Editing a nanobody against a Parapedobacter helix-turn-helix protein

The starting design was a nanobody modeled with all three of its binding loops (CDRs) against a bacteriophage CI repressor helix-turn-helix domain-containing protein from Parapedobacter. Structures and binding effects here are computed estimates, and none has been tested experimentally.

Target, possibly one domain of the full protein: MQNDKGVEINQRFFYALDKLVSEGSLKSARAFCMENDYLVTNLSRLRKEPSREFPLHLLEALVKDYGVSGDWLLTGKGHIIKKSLYM

Starting nanobody: EVQLVESGGGLVQAGDSLRLSCTASGRTDNTYYAAWFRQAPGKEREFVSVIRLFSGKTDYADSVRGRFSISADSAKNTVYLQMNSLKPEDTAVYYCAVTTIGEKAYARIPGAYQHWGQGTQVTVSS

This is the structural model for those sequences.
Amino acid sequence: MQNDKGVEINQRFFYALDKLVSEGSLKSARAFCMENDYLVTNLSRLRKEPSREFPLHLLEALVKDYGVSGDWLLTGKGHIIKKSLYM
Amino acid sequence: EVQLVESGGGLVQAGDSLRLSCTASGRTDNTYYAAWFRQAPGKEREFVSVIRLFSGKTDYADSVRGRFSISADSAKNTVYLQMNSLKPEDTAVYYCAVTTIGEKAYARIPGAYQHWGQGTQVTVSS
């Protein structure tokens, strides 16, 4: 069970994921799950129960692969998307 | 609007090395992949190499794996393709392309790329 700060991080994860889908960077949450060896049903459970322990590799994937700022994800501060390594 | 300019092509002999450059300007959206494709006369455009721009992770077509290397220099807004041990079968027009689609499943697919350079000719004689 995660405390209030963990719940906030989970909520920011889903905000960022939903934003990426709405912008067309990802077709769906399912596509994200398939890329990261994670079950769609488990992701749905995390969305419904944000106090559950969140898998760190999903956080890493947003930061590493999709350019979500780690500072924003962990603290809510700053820009949600970092500058890319190219262009 | 993103504009891409390839350079570095030319005529070389089998076994030689060549480095292609792809310089970008005018970008307004997040770009997730930069890739090289090539097209030989009478053939379809085929995937050569790709780099995921946020992570630096690379991938290659089997025909070039171990001989070609893709890299990026963010300070110069440039992606490179280092081509070693060139063979006559590598003769083609080489195109760089970028996409705003971040899914790995589309990284090798020409139709997923929105912005393309005009191409640079590479000719490898035996």

Numbering runs sequentially along each chain, without an antibody scheme. The binder's CDR3 lay along the target's Ser25 to Lys27 loop and reached helical Glu35. CDR2 covered target residues Lys64 to Gly67, while the target's tail, around Leu85 and Tyr86, rested against the loops and framework. Each candidate was made from the best design so far, the parent, and compared with it.

Where asparagine 30 was changed to leucine, predicted affinity was about the same. In CDR1, the asparagine had only grazed the target's Ile81, whereas leucine settled against it. The added hydrophobic contact brought no clear benefit, and the edit was not kept.

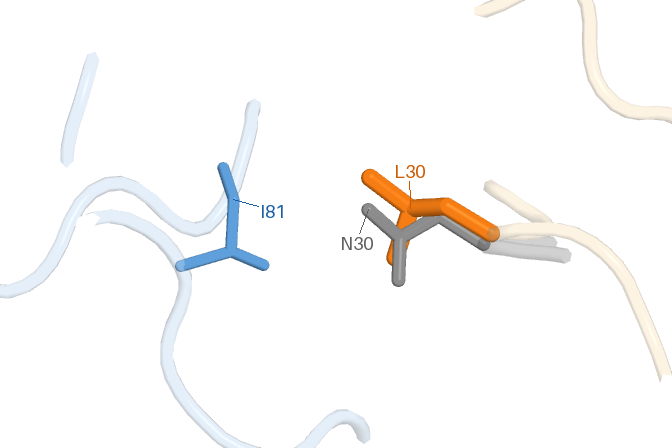
Asparagine 30 to leucine beside target Ile81, with the old side chain gray, the new one orange and target residues blue. Here and below, any dashes link polar atoms that lie close in one sampled model; the text follows the consensus of the predictions, so the two can differ.

With glutamate 103 changed to aspartate, the target was predicted to be engaged better. This CDR3 residue still lay against the target's Leu26 and Lys27 and hydrogen bonded to the Lys27 backbone, but no longer reached Ala31. The shorter acid may fit this loop more neatly, despite sitting near the like charge of target Glu35. This candidate became the parent.

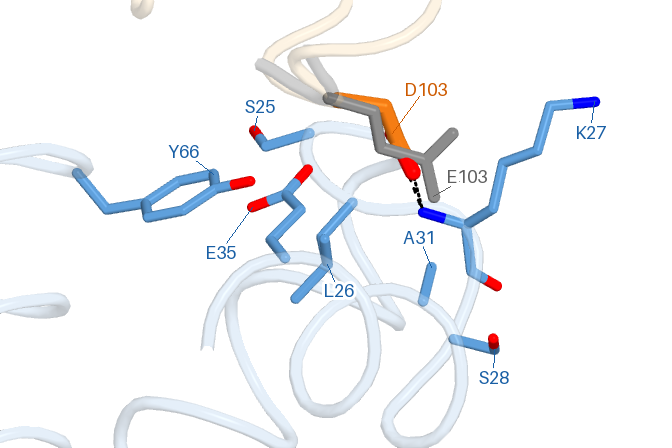
Glutamate 103 to aspartate, with target Leu26, Lys27, Ala31 and Glu35.

The predicted outcome of arginine 52 to asparagine was a large loss. From CDR2, arginine had leaned on the target's Asp65 and hydrogen bonded to its backbone. Asparagine, shorter and uncharged, hardly reached it. The binder's Lys104 also lost its salt bridge to Asp65, so both basic side chains had let go of that acid.

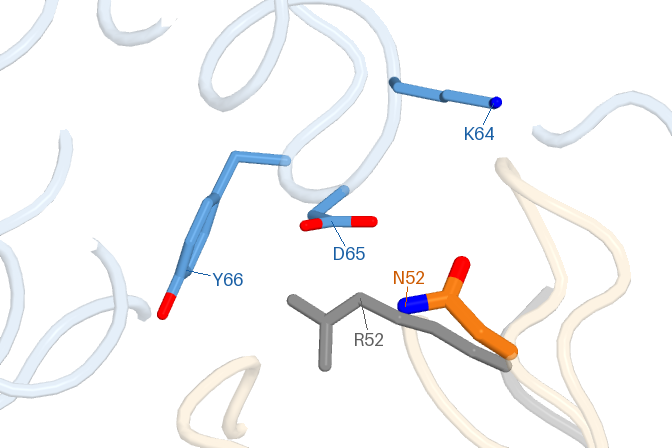
Arginine 52 to asparagine, with target Lys64, Asp65 and Tyr66.

For tyrosine 32 to tryptophan, alanine 34 to arginine and aspartate 103 back to glutamate, the computed verdict was strongly unfavorable. In CDR1, tryptophan kept tyrosine's contacts with target Ser25 and Tyr66 and added Leu20, while the new arginine only skimmed Tyr86. Glutamate regained target Ala31 but stopped resting against Lys27. The reversal undid an earlier gain, though the blame could not be divided among the edits.

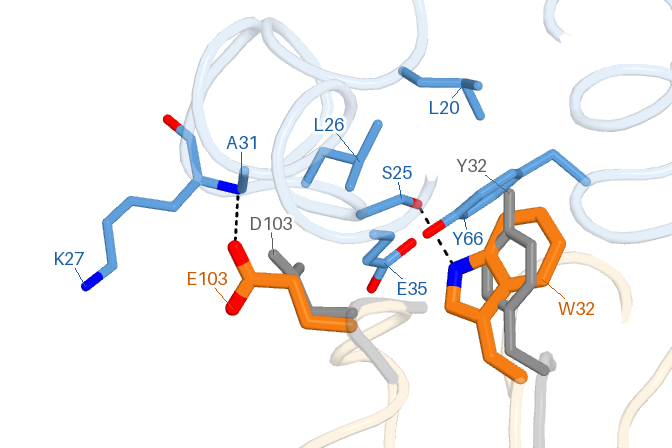
Aspartate 103 to glutamate and tyrosine 32 to tryptophan, with target Leu20, Ser25, Lys27 and Tyr66.

Arginine 52 to asparagine, phenylalanine 54 to threonine and aspartate 103 to tryptophan were evaluated together, and the prediction was far worse. No reliable binding pose emerged. In the parent, Phe54 in CDR2 had covered the target's Tyr66, Gly67 and Ser84, a broad patch for a small threonine. The edit at 52 had already been costly alone, so the other two could not be judged.

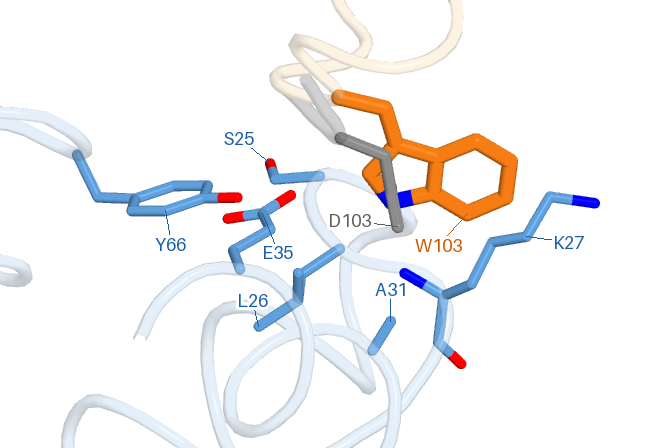
Aspartate 103 to tryptophan, laid onto the parent's pose, with target Leu26, Lys27 and Glu35.

When the binder took on lysine 104 to arginine, its predicted engagement was impaired. Lysine in CDR3 had touched both Glu35 and Asp65 of the target, forming a salt bridge with the latter. Arginine added a hydrogen bond to the Glu35 backbone but left Asp65. Positive charge alone was apparently not enough, and its placement seemed to matter.

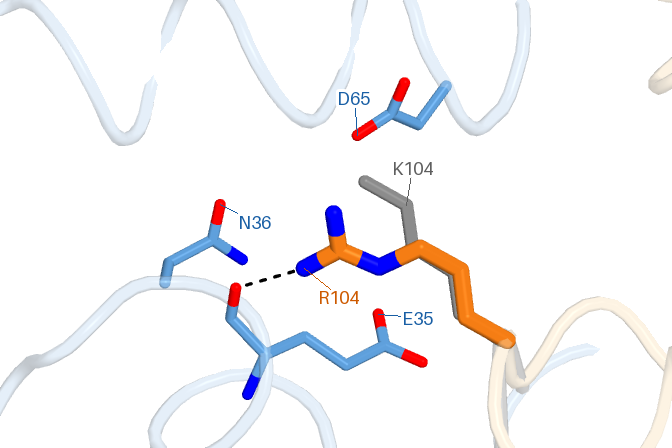
Lysine 104 to arginine, with target Glu35, Asn36 and Asp65.

Where arginine 52 to lysine, glycine 102 to alanine and aspartate 103 to tyrosine were combined, predicted affinity fell sharply. The binder could not be placed with confidence. The parent's Gly102 had made backbone hydrogen bonds to target Ser25 and Tyr66, a close approach that added bulk might disrupt, but no edit was isolated.

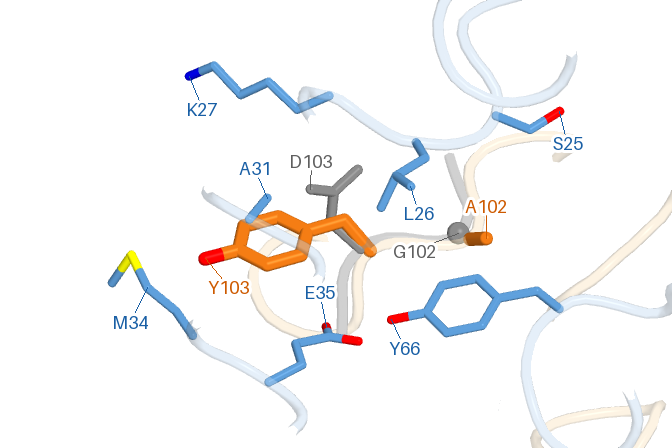
Aspartate 103 to tyrosine and glycine 102 to alanine, with target Ser25, Leu26, Lys27 and Tyr66.

With threonine 100 changed to glycine, the modeled engagement was worse than the parent's. Both residues only brushed the target's Gly24 and Ser25, so contacts did not explain it. Glycine may have made CDR3 too flexible.

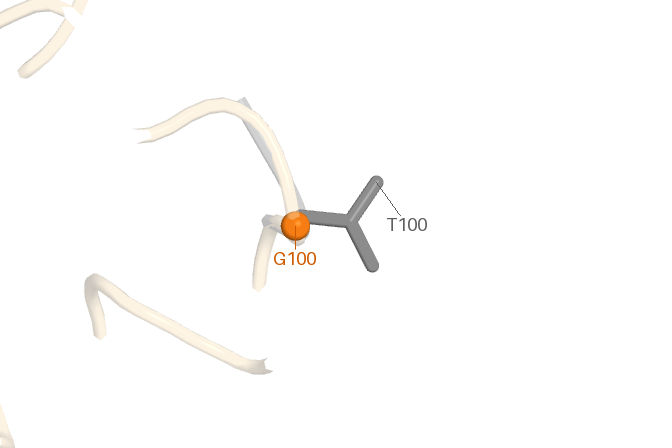
Threonine 100 to glycine, with no target residue close enough to be drawn.

The computed result of arginine 52 to histidine was a steep decline. Histidine kept the contact and backbone hydrogen bond with target Asp65, but the binder's Phe54 and Gly102 both lost their hold on target Tyr66. New contacts elsewhere did not compensate. Like asparagine, histidine is shorter than arginine and usually uncharged, which suggested that reach or charge mattered here.

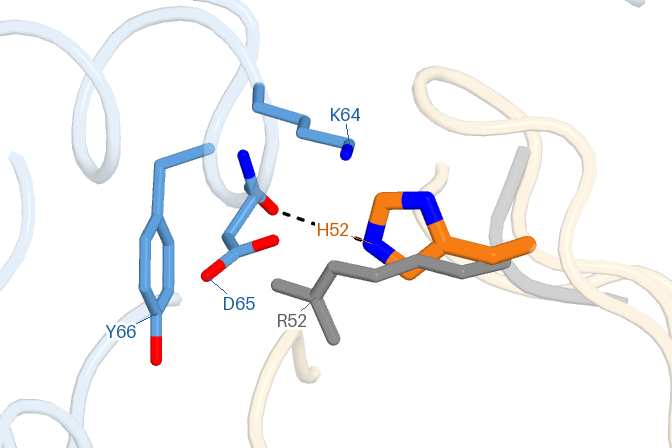
Arginine 52 to histidine, with target Lys64, Asp65 and Tyr66.

For isoleucine 101 to glycine, the predicted verdict was heavily unfavorable. Isoleucine had made only glancing contact with target Gly24 and Ser25, yet without it there was no dependable pose. Its branched side chain may brace CDR3 so that the neighboring backbone can meet the target.

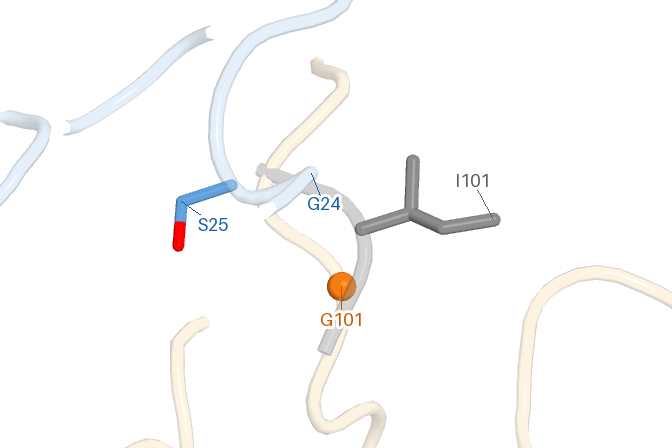
Isoleucine 101 to glycine, with target Gly24 and Ser25.

Tyrosine 32 to histidine was evaluated, and the predicted call was unfavorable. The smaller ring still hydrogen bonded to target Ser25 and lay against Ser25 and Tyr66. However, the binder's Lys104 lost its salt bridge to target Asp65, hinting that tyrosine helped hold the wider interface in position.

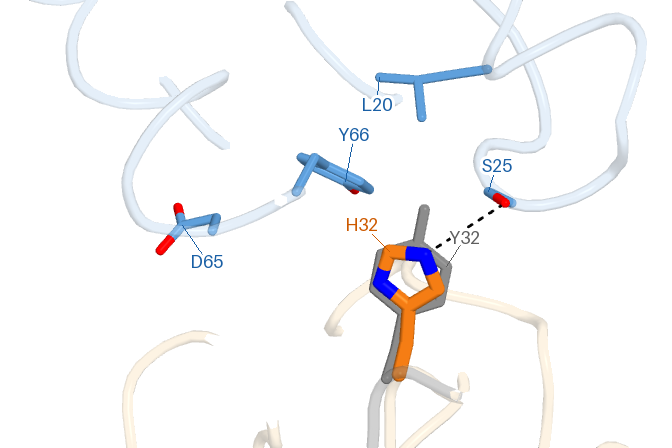
Tyrosine 32 to histidine, with target Ser25, Asp65 and Tyr66.

When the binder took on asparagine 30 to valine, its expected engagement was enhanced. In this parent the asparagine hydrogen bonded to target Glu23, while valine had no stable target contact, so the contacts left the gain unexplained. Leucine had been neutral in the starting design, and valine's compact, branched shape may suit CDR1 better. The edit joined Asp103 in the new parent.

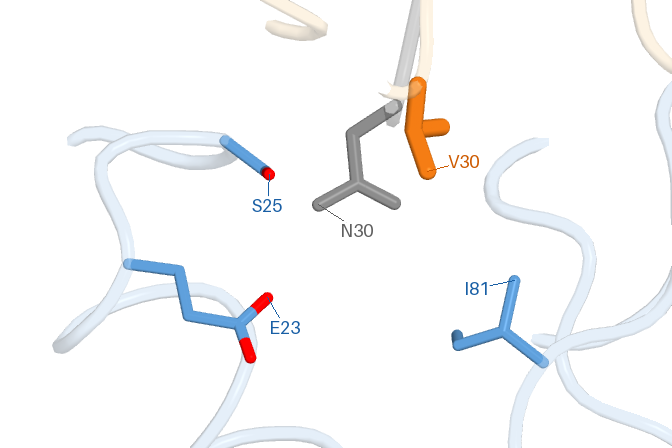
Asparagine 30 to valine, with target Glu23, Ser25 and Ile81.

Where arginine 52 to histidine, leucine 53 to alanine and glycine 56 to leucine were made in CDR2, predicted affinity dropped a long way. Alanine gave up leucine's hydrophobic contacts with target Tyr86 and Met87, and its backbone bond moved from Tyr86 to Leu85. The new Leu56 found no lasting partner, and the binder's Asp103 lost its bond to target Lys27. His52 still touched target Asp65, but its earlier showing alone could account for the loss.

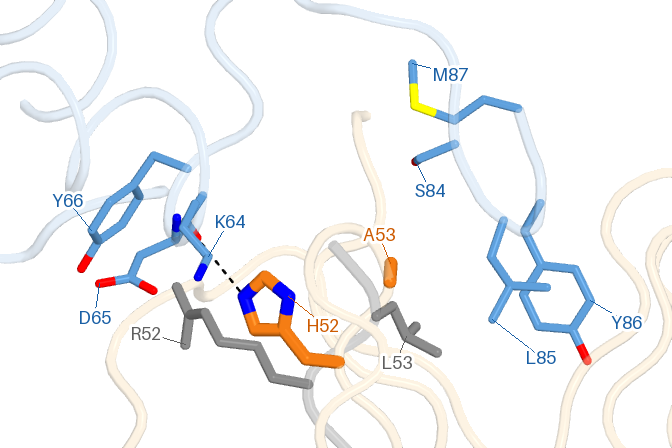
Leucine 53 to alanine and arginine 52 to histidine, with target Asp65, Leu85, Tyr86 and Met87.

With valine 98 changed to leucine, the target was predicted to be engaged about as well as before. Neither residue, at the base of CDR3, touched the target consistently. The binder's Tyr106 lost a hydrogen bond to target Lys27 without evident cost, and the parent stayed.

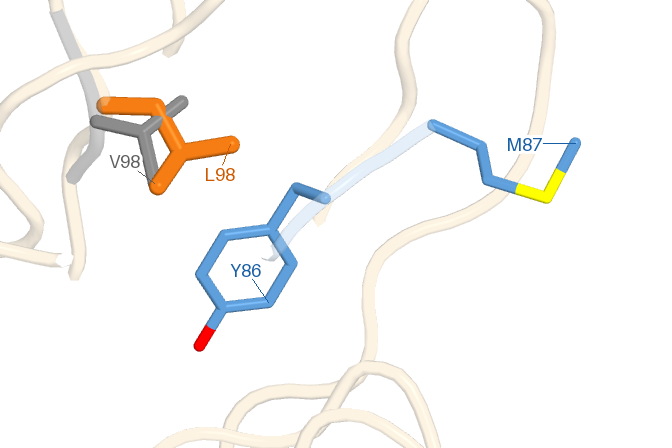
Valine 98 to leucine, with target Tyr86 and Met87.

The predicted outcome of aspartate 29 to serine, alanine 34 to valine and phenylalanine 54 to tyrosine was an improvement. Neither old CDR1 residue had held a steady contact, but serine now grazed target Met87 and valine nestled against Tyr86. Tyr54 kept phenylalanine's contacts and added a hydrogen bond to the target's Lys82 backbone, as its hydroxyl would allow. The binder's Leu4 and Arg27 also met the target's tail, while Leu53 left Tyr86. The gain belonged to the set, and all three edits were carried forward.

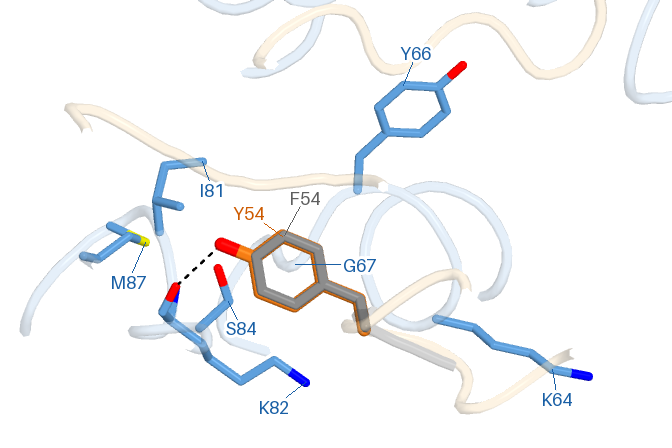
Phenylalanine 54 to tyrosine, with target Tyr66, Gly67, Lys82 and Ser84.

For threonine 31 to leucine, tyrosine 32 to tryptophan and tyrosine 106 to aspartate, the modeled verdict was deeply unfavorable. No trustworthy pose was found. In the parent, Thr31 had hydrogen bonded to target Ser84 and Leu85, Tyr32 to Ser25, and Tyr106 to Lys27. Aspartate might seem a natural partner for that lysine, but its effect could not be separated from the others.

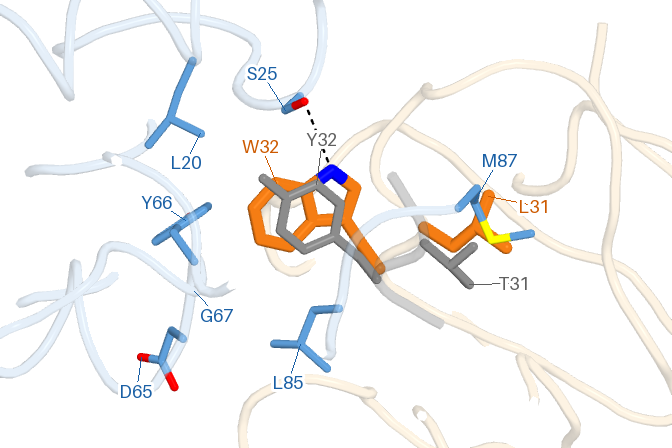
Tyrosine 32 to tryptophan and threonine 31 to leucine, with target Ser25, Tyr66 and Leu85.

Serine 29 to methionine was assessed, and the computed call was unfavorable. Where serine had just brushed target Met87, methionine formed a backbone hydrogen bond with it. But the binder's Leu4 lost target Tyr86 and its Arg27 lost Met87, suggesting that the tail had shifted to a poorer fit.

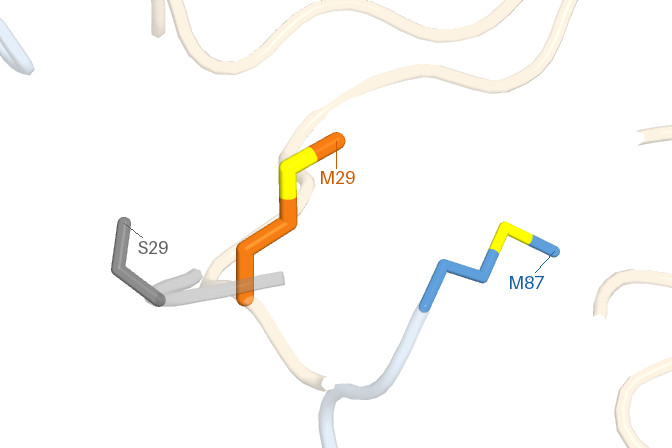
Serine 29 to methionine, with target Met87.

When the binder took on glycine 102 to methionine, its predicted engagement was badly impaired. The complex had no well-defined pose. Glycine had brought the CDR3 backbone close enough to bond with target Ser25 and Tyr66, probably leaving no room for a long side chain.

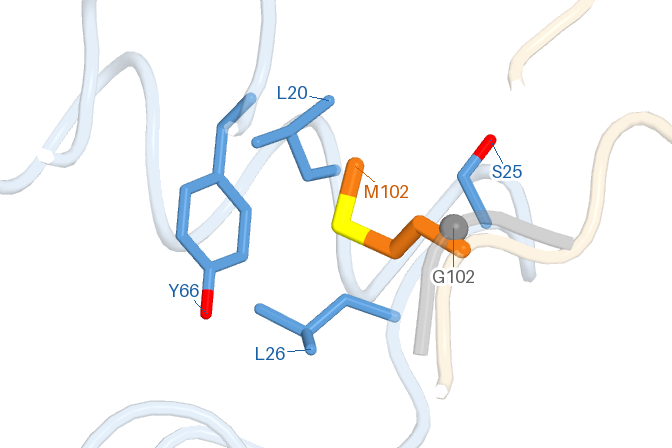
Glycine 102 to methionine, with target Leu20, Ser25, Leu26 and Tyr66.

Where glycine 102 was changed to lysine, predicted affinity plunged. Again the pose was unresolved, although target Asp65 offered an opposite charge nearby. With greasy and charged side chains faring alike, space or backbone shape was the likely constraint.

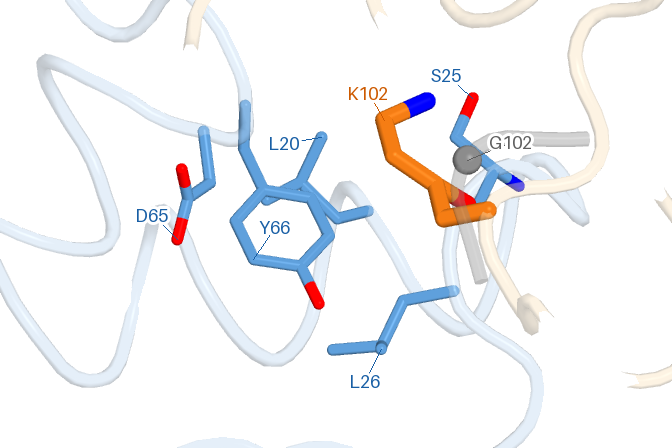
Glycine 102 to lysine, with target Ser25, Leu26, Asp65 and Tyr66.

The best design overall carried Ser29, Val30, Val34, Tyr54 and Asp103. It was predicted to bind far better than the start, with a confidently modeled interface.

Final nanobody: EVQLVESGGGLVQAGDSLRLSCTASGRTSVTYYVAWFRQAPGKEREFVSVIRLYSGKTDYADSVRGRFSISADSAKNTVYLQMNSLKPEDTAVYYCAVTTIGDKAYARIPGAYQHWGQGTQVTVSS

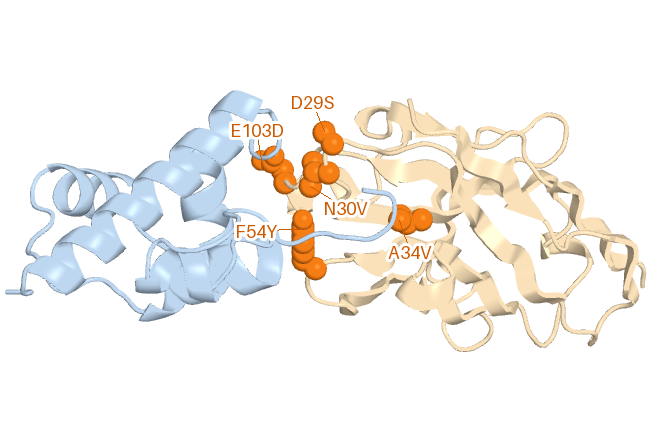
The final complex, with the target pale blue, the binder pale orange and side chains that differ from the start as orange spheres.

At the target's Ser25 to Lys27 loop and neighboring Tyr66, the predictions favored a close CDR3 backbone, with glycine at binder position 102, a short acid at 103 and tyrosine alongside at 32. At target Asp65, they favored long basic side chains, specifically arginine at binder position 52 and lysine at 104. Along the target's tail, the preferred combination had Tyr54 reaching the Lys82 backbone and Val34 against Tyr86, with small Ser29 and Val30 nearby.

The predictions argued against bulk at binder position 102, methionine at 29, histidine at 32, shorter neutral residues at 52 and arginine at 104. They also favored keeping Thr100 and Ile101 over glycine, probably because these residues support the loop even though they make little contact with the target.